Side-chain edits in a nanobody directed at a GCN5-related N-acetyltransferase 5-like protein

The target was a GCN5-related N-acetyltransferase 5-like domain-containing protein from Bacillota, possibly a single domain of it. The site comprised β-strands with neighboring helices and loops. All structures and binding effects described here were computed, and none was measured.

Target sequence: MLISYLFDNLKVEKIILDTNINNTRAQHVYEKLGFKKIATRINSFKNQLGVFQSSIDYELINNDFLI

Starting nanobody: QVQLVESGGGLAKPGGSLRLSCVATGTIHSIPLMGWYRQAPGKDRELVAEITDGRTTKYADSVKGRFTISRDDAKNAVYLQMSDLKSEDTAVYYCNIADRIPLPDGGMYLFYWGQGTRVTVSS

Backbone model:
Amino acid sequence: MLISYLFDNLKVEKIILDTNINNTRAQHVYEKLGFKKIATRINSFKNQLGVFQSSIDYELINNDFLI
Amino acid sequence: QVQLVESGGGLAKPGGSLRLSCVATGTIHSIPLMGWYRQAPGKDRELVAEITDGRTTKYADSVKGRFTISRDDAKNAVYLQMSDLKSEDTAVYYCNIADRIPLPDGGMYLFYWGQGTRVTVSS
């Protein structure tokens, strides 16, 4: 639903998402939606308490934007 | 939603100059990356230049020293100054940006392309 709106209506070619490695619910949702894991970044940002966190990048490409 | 409007293309002679402009409009949060790609007939789209919000630039080897990328964050615009144009620079030039939308536990990067502006370099 949101993905098809971004791709079809807003003409977005590619979506990259990042999320915390500890957020397994988001990771499961993205993988079920067809996103592919493309990177894991250890200690890549700090939370509100200043503690380093790790993230995972996911990518989904709109095939209608063939290069 | 974001819309990209490119301008500044056209016909040039070898050794000439053109300046491409691309303005992003719509609901924009932040733009960490802007760039120009080009596609000549029968070829794959290739990176020409890109620039970050921190002003780090990257250029294709074929355009180094001839092309300069810049950005104006107040206008959400990216520019490509093309000098010493060659016939090999003939292509459709596409503006590309990444709009970053913060999420509670990360971020979402949406990549947008312009419709392209044609540059023709011929004697």

Numbering was sequential along each chain, not by an antibody scheme. Edits were to the nanobody, in CDR3 unless noted, and their contact partners belonged to the target. Each step was compared with the working design, the best so far.

Step 1 put glycine in place of Asp105 and serine in place of Gly107. The starting design had no reliable pose from which to read their contacts. The predicted effect on binding was favorable, and both edits were kept. The backbone of Ser107 hydrogen-bonded to target Asp18, while Gly105 grazed Asp18, Thr19 and Asn20. Backbone pairing may have anchored the loop, but neither edit could be credited alone.

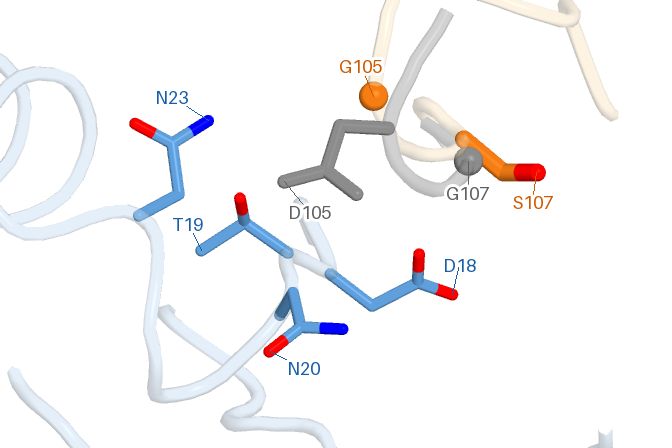
Glycine at 105 and serine at 107 with target Asp18, Thr19, Asn20 and Asn23; old side chains are gray, new ones orange and target residues blue. Throughout, dashed lines are the polar contacts of just the one model drawn; some don't hold up in repeat predictions, and the text doesn't count them.

Step 2 put serine in place of Gly105, alanine in place of Ser107 and glycine in place of Tyr112. The old residues had, respectively, grazed Asp18 to Asn20, bonded to Asp18 and packed against Val12. Predicted affinity went down, and the edits were dropped. No dependable pose emerged, though losing the cover over Val12 may have contributed.

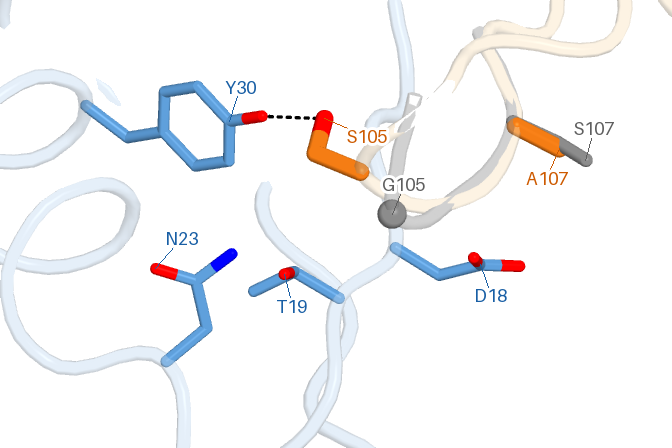
Serine at 105 and alanine at 107 with target Asp18, Thr19, Asn23 and Tyr30.

Step 3 put arginine in place of Tyr109, which had packed on Ile16 and paired with its backbone. The edit was classed as affinity-enhancing in the prediction and was carried forward. Arginine preserved both interactions and added a salt bridge to target Asp57, while Ser107 gained a side-chain bond to Asp18. The salt bridge probably outweighed repulsion from nearby target Arg41.

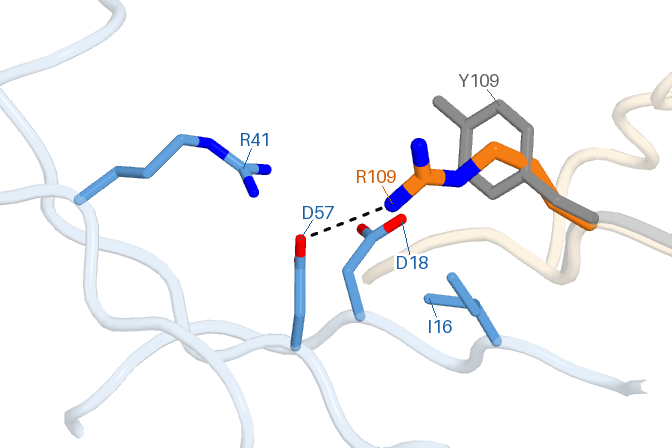
Arginine at 109 with target Ile16, Asp18, Arg41 and Asp57.

Step 4 put alanine in place of Gly106, leucine in place of Ser107 and tryptophan in place of Tyr112. The old residues had brushed Asp18, bonded to Asp18 and packed on Val12, respectively. Modelled recognition was far poorer than in the working design, which stood. Trp112 bonded to the Leu10 backbone, but Leu107 kept only its backbone pairing with Asp18, and framework Trp113 left target Phe65. Added bulk may have shifted the loop.

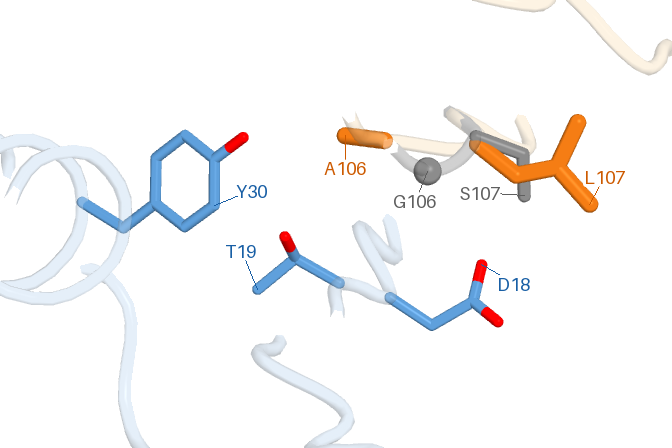
Leucine at 107 and alanine at 106 with target Asp18, Thr19 and Tyr30.

Step 5 put arginine in place of Thr56 in CDR2, aspartate in place of Gly105 and glycine in place of Ser107. Thr56 had made no steady contact, Gly105 had skimmed Asp18 to Asn20, and Ser107 had bonded to Asp18. The predicted hold on the target was much stronger, and all three edits were adopted, reversing step 1.

Asp105 hydrogen-bonded to Asn23 and, through its backbone, to Thr19, while Gly107 retained the backbone bonds to Asp18. Nanobody Arg100 gained a salt bridge to Asp18, and framework Tyr94 and Trp113 packed on Ile67. Removing the serine may have freed Asp18 for Arg100. Arg56 had no steady partner, so its role was unexplained.

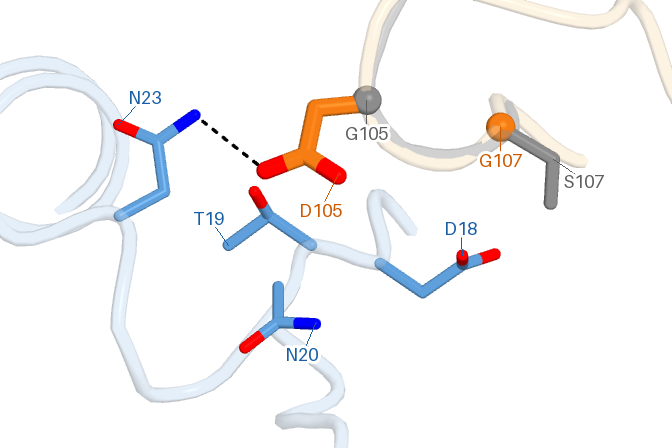
Glycine at 107 and aspartate at 105 with target Asp18, Thr19, Asn20 and Asn23.

Step 6 put tyrosine in place of Asp105, glutamine in place of Gly106 and tyrosine in place of Phe111. Asp105 had bonded to Thr19 and Asn23, and Gly106 had brushed Asp18 and Thr19. Phe111 had paired with the backbone of Glu13 and Lys14 and packed on Lys14 and Ile16. The computed effect was strongly unfavorable, and the edits were set aside. The pose became uncertain, possibly because larger residues crowded the loop.

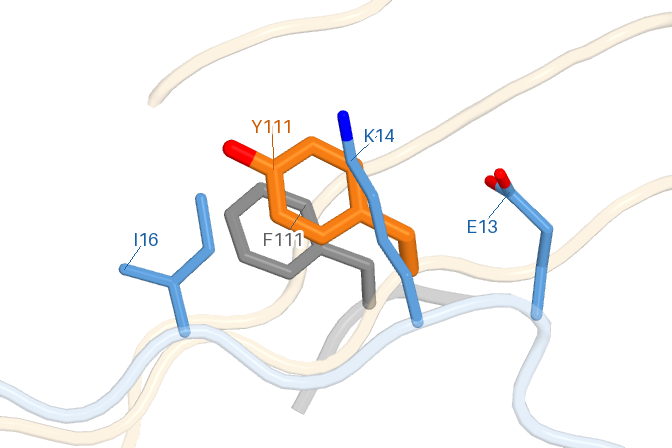
Tyrosine at 111 with target Glu13, Lys14 and Ile16.

Step 7 put tyrosine in place of Ile101, serine in place of Gly107 and tyrosine in place of Arg109. Ile101 had lacked a steady partner, Gly107 had bonded to Asp18, and Arg109 had engaged Ile16 and Asp57. Predicted affinity fell sharply, and the working design stood. Backbone pairing survived, but the salt bridges to Asp57 and Asp18 and the packing of Tyr94 and Trp113 on Ile67 vanished. This supported the inferred value of the charge pairs.

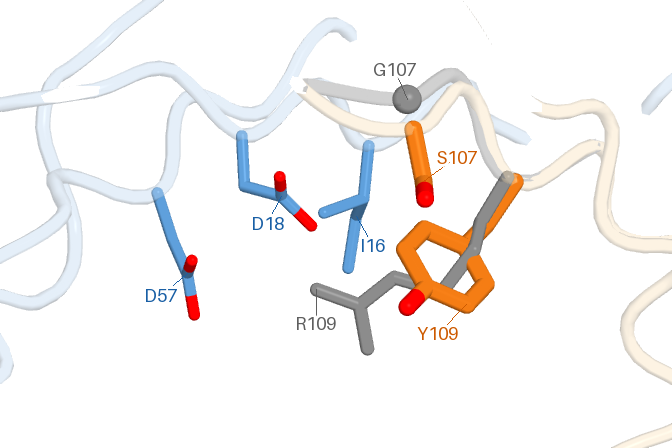
Tyrosine at 109 and serine at 107 with target Ile16, Asp18 and Asp57.

Step 8 put tyrosine in place of both Gly107, the partner of Asp18, and Phe111, which had lain along Glu13, Lys14 and Ile16. The pair was predicted to be strongly affinity-reducing and was discarded. Both tyrosines kept the earlier contacts, although Asp105 lost its bond to Asn23. The contacts did little to explain so large a decline.

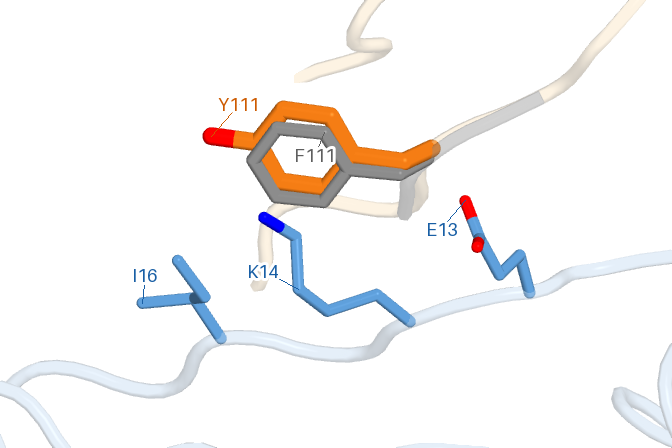
Tyrosine at 111 beside target Glu13, Lys14 and Ile16.

Step 9 put lysine in place of Leu103, tyrosine in place of Phe111 and threonine in place of Tyr112. Leu103 had grazed Leu17 and Tyr30, Phe111 had packed on Lys14 and Ile16, and Tyr112 on Val12. Modelled recognition was much poorer, and no edit was kept. Lys103 bonded to Tyr30 and the Asp18 backbone, and Asp105 traded Thr19 for Asn20. Packing by Tyr112 on Val12, Tyr94 on Ile67 and Trp113 on Phe65 was lost, which the new polar contacts apparently could not offset.

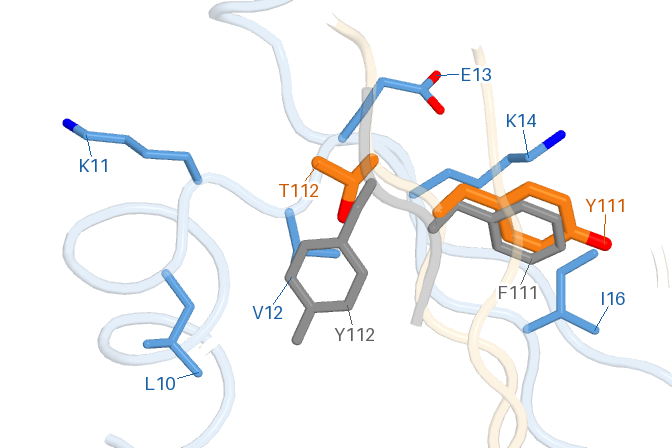
Tyrosine at 111 and threonine at 112 with target Leu10 to Lys14 and Ile16.

Step 10 put glutamate in place of Asp105, which had bonded to Thr19 and Asn23, and leucine in place of Phe111, which had covered Lys14 and Ile16. The predicted hold was far weaker, and both edits were dropped. Glu105 kept Thr19 and packed on Ala26 but missed Asn23, while Leu111 retained its predecessor's partners. Glutamate may have been too long, or leucine a poorer cover than a flat ring.

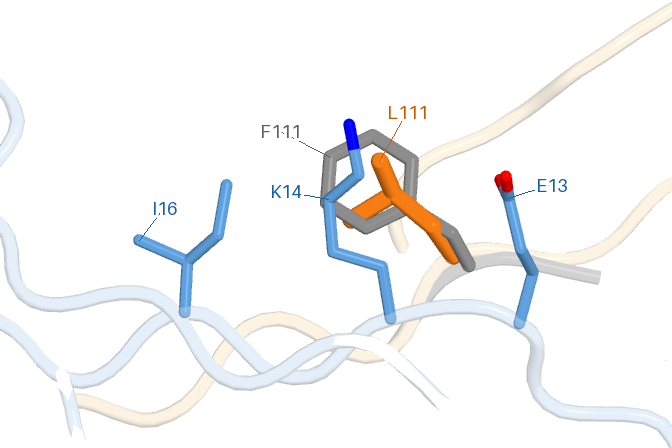
Leucine at 111 with target Glu13, Lys14 and Ile16.

Step 11 put leucine in place of Gly106, arginine in place of Gly107 and serine in place of Tyr112. The glycines had lain by Asp18, and the tyrosine on Val12. The computed effect was very unfavorable, leaving the working design unchanged. No credible pose was found, perhaps because the loop needed the compactness or flexibility of glycine.

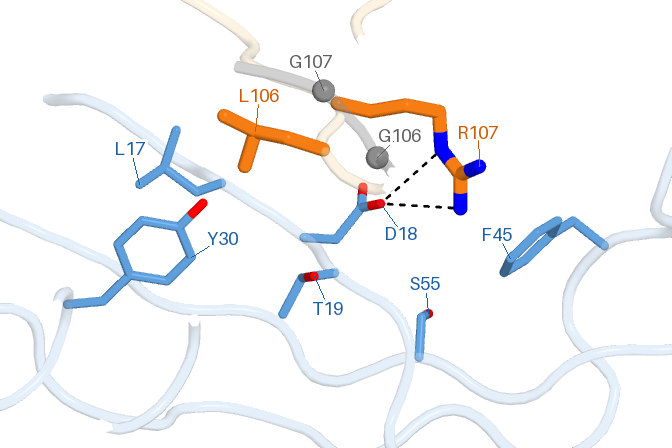
Arginine at 107 and leucine at 106 with target Leu17, Asp18, Thr19, Tyr30, Phe45 and Ser55.

Step 12 put phenylalanine in place of Arg100, tyrosine in place of Phe111 and lysine in place of Tyr112. The old residues had formed a salt bridge with Asp18, packed on Lys14 and Ile16, and covered Val12, respectively. Predicted affinity dropped steeply, and the edits were rejected. The pose was unreliable, plausibly because a charge pair and a hydrophobic contact were disturbed together.

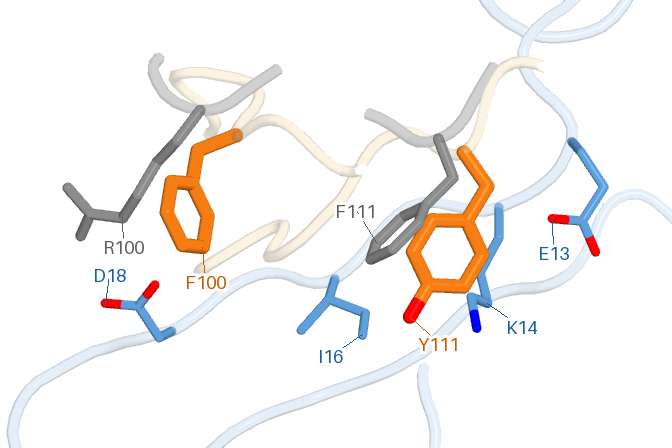
Tyrosine at 111 and phenylalanine at 100, laid onto the earlier design's pose, with target Glu13, Lys14, Ile16 and Asp18.

Step 13 put asparagine in place of Asp105, the partner of Thr19 and Asn23, and methionine in place of Tyr112, the partner of Val12. The prediction classed the pair as strongly affinity-reducing, and it was not kept. Both new residues preserved those contacts, and only the packing of Tyr94 on Ile67 disappeared. The charge at 105 or the ring at 112 may have mattered in ways the contacts did not reveal.

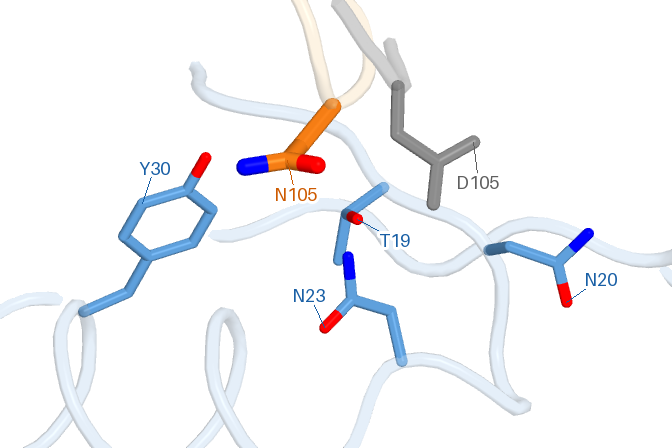
Asparagine at 105 with target Thr19, Asn20, Asn23 and Tyr30.

Step 14 put arginine in place of Gly107, whose backbone had bonded to Asp18. Modelled recognition was far poorer than in the working design, and glycine stayed. Arg107 kept the backbone pairing and formed a salt bridge with Asp18, but Arg100 lost its own. The new arginine seemingly displaced an existing partner while sacrificing the conformational freedom of glycine.

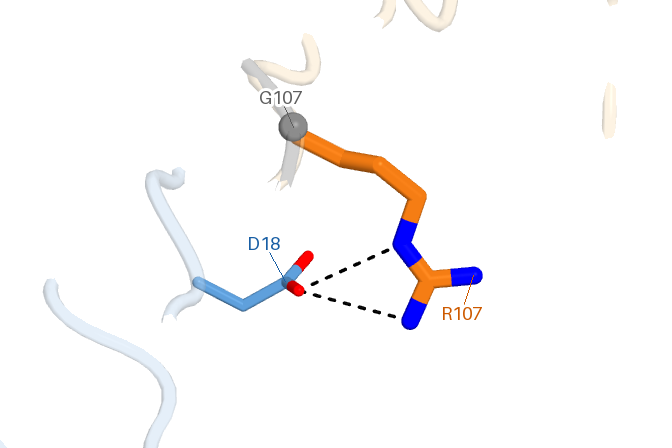
Arginine at 107 with target Asp18.

Step 15 put glutamate in place of Asp105, isoleucine in place of Met108 and phenylalanine in place of Tyr112. Asp105 had bonded to Thr19 and Asn23, Met108 had packed on Ile15 and Leu17, and Tyr112 on Val12. The predicted hold was much weaker, and the edits were discarded. Ile108 and Phe112 kept their partners, but Glu105 again missed Asn23, and Tyr94 and Trp113 left Ile67. Even conservative edits may have altered how the nanobody sat.

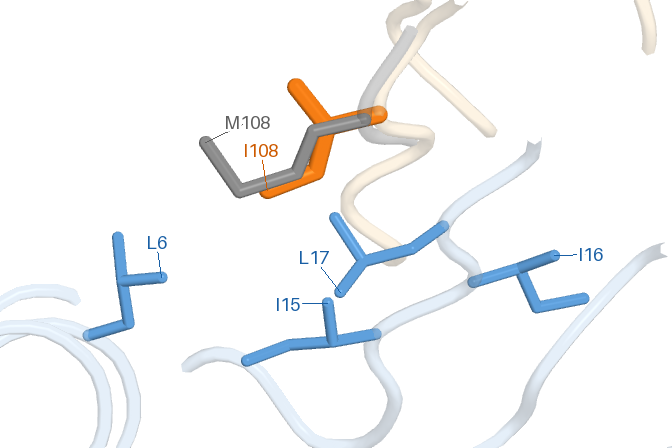
Isoleucine at 108 with target Leu6, Ile15, Ile16 and Leu17.

Step 16 put tryptophan in place of Leu110, which had packed among Leu6, Val12 and Ile15. The predicted effect was strongly unfavorable, and leucine was retained. Trp110 lost Ile15, and Tyr94 and Trp113 lost their packing on the target's Phe65 and Ile67 patch, although Met108 reached Leu2 and Asp105 paired with Asn20. The indole was probably too large to seat without moving the nanobody.

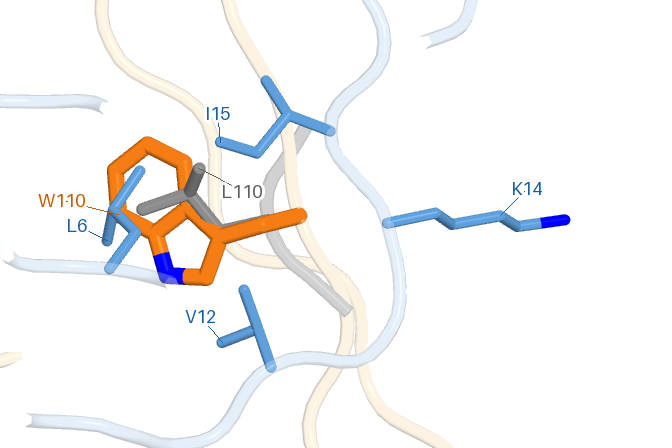
Tryptophan at 110 with target Leu6, Val12, Lys14 and Ile15.

The best design was that of step 5, with a confidently modelled interface and far better predicted binding than the start. It differed from the start only at Arg56 and Arg109.

Final nanobody: QVQLVESGGGLAKPGGSLRLSCVATGTIHSIPLMGWYRQAPGKDRELVAEITDGRRTKYADSVKGRFTISRDDAKNAVYLQMSDLKSEDTAVYYCNIADRIPLPDGGMRLFYWGQGTRVTVSS

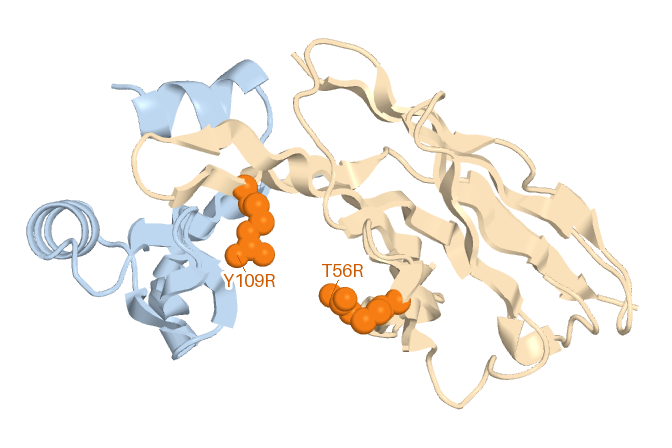
The whole final complex, with the target pale blue, the nanobody pale orange and side chains differing from the start as orange spheres.

Overall, the predictions favored a CDR3 that paired through nanobody positions 107, 109 and 111 with the target strand from Glu13 to Asp18. Arginines at 109 and 100 suited target Asp57 and Asp18, and aspartate at 105 reached Thr19 and Asn23. Met108 and Leu110 covered the hydrophobic surface of target Leu6, Val12, Ile15 and Leu17. Phe111 lay on Lys14 and Ile16, Tyr112 on Val12, and framework Arg45, Tyr94 and Trp113 on the patch formed by Phe65 and Ile67.

The clearest features to avoid were a competing arginine at 107 and an oversized ring at 110. The predictions also favored glycine at 106 and 107 and the original rings at 111 and 112, although replacements at 106, 111 and 112 were only examined alongside other edits.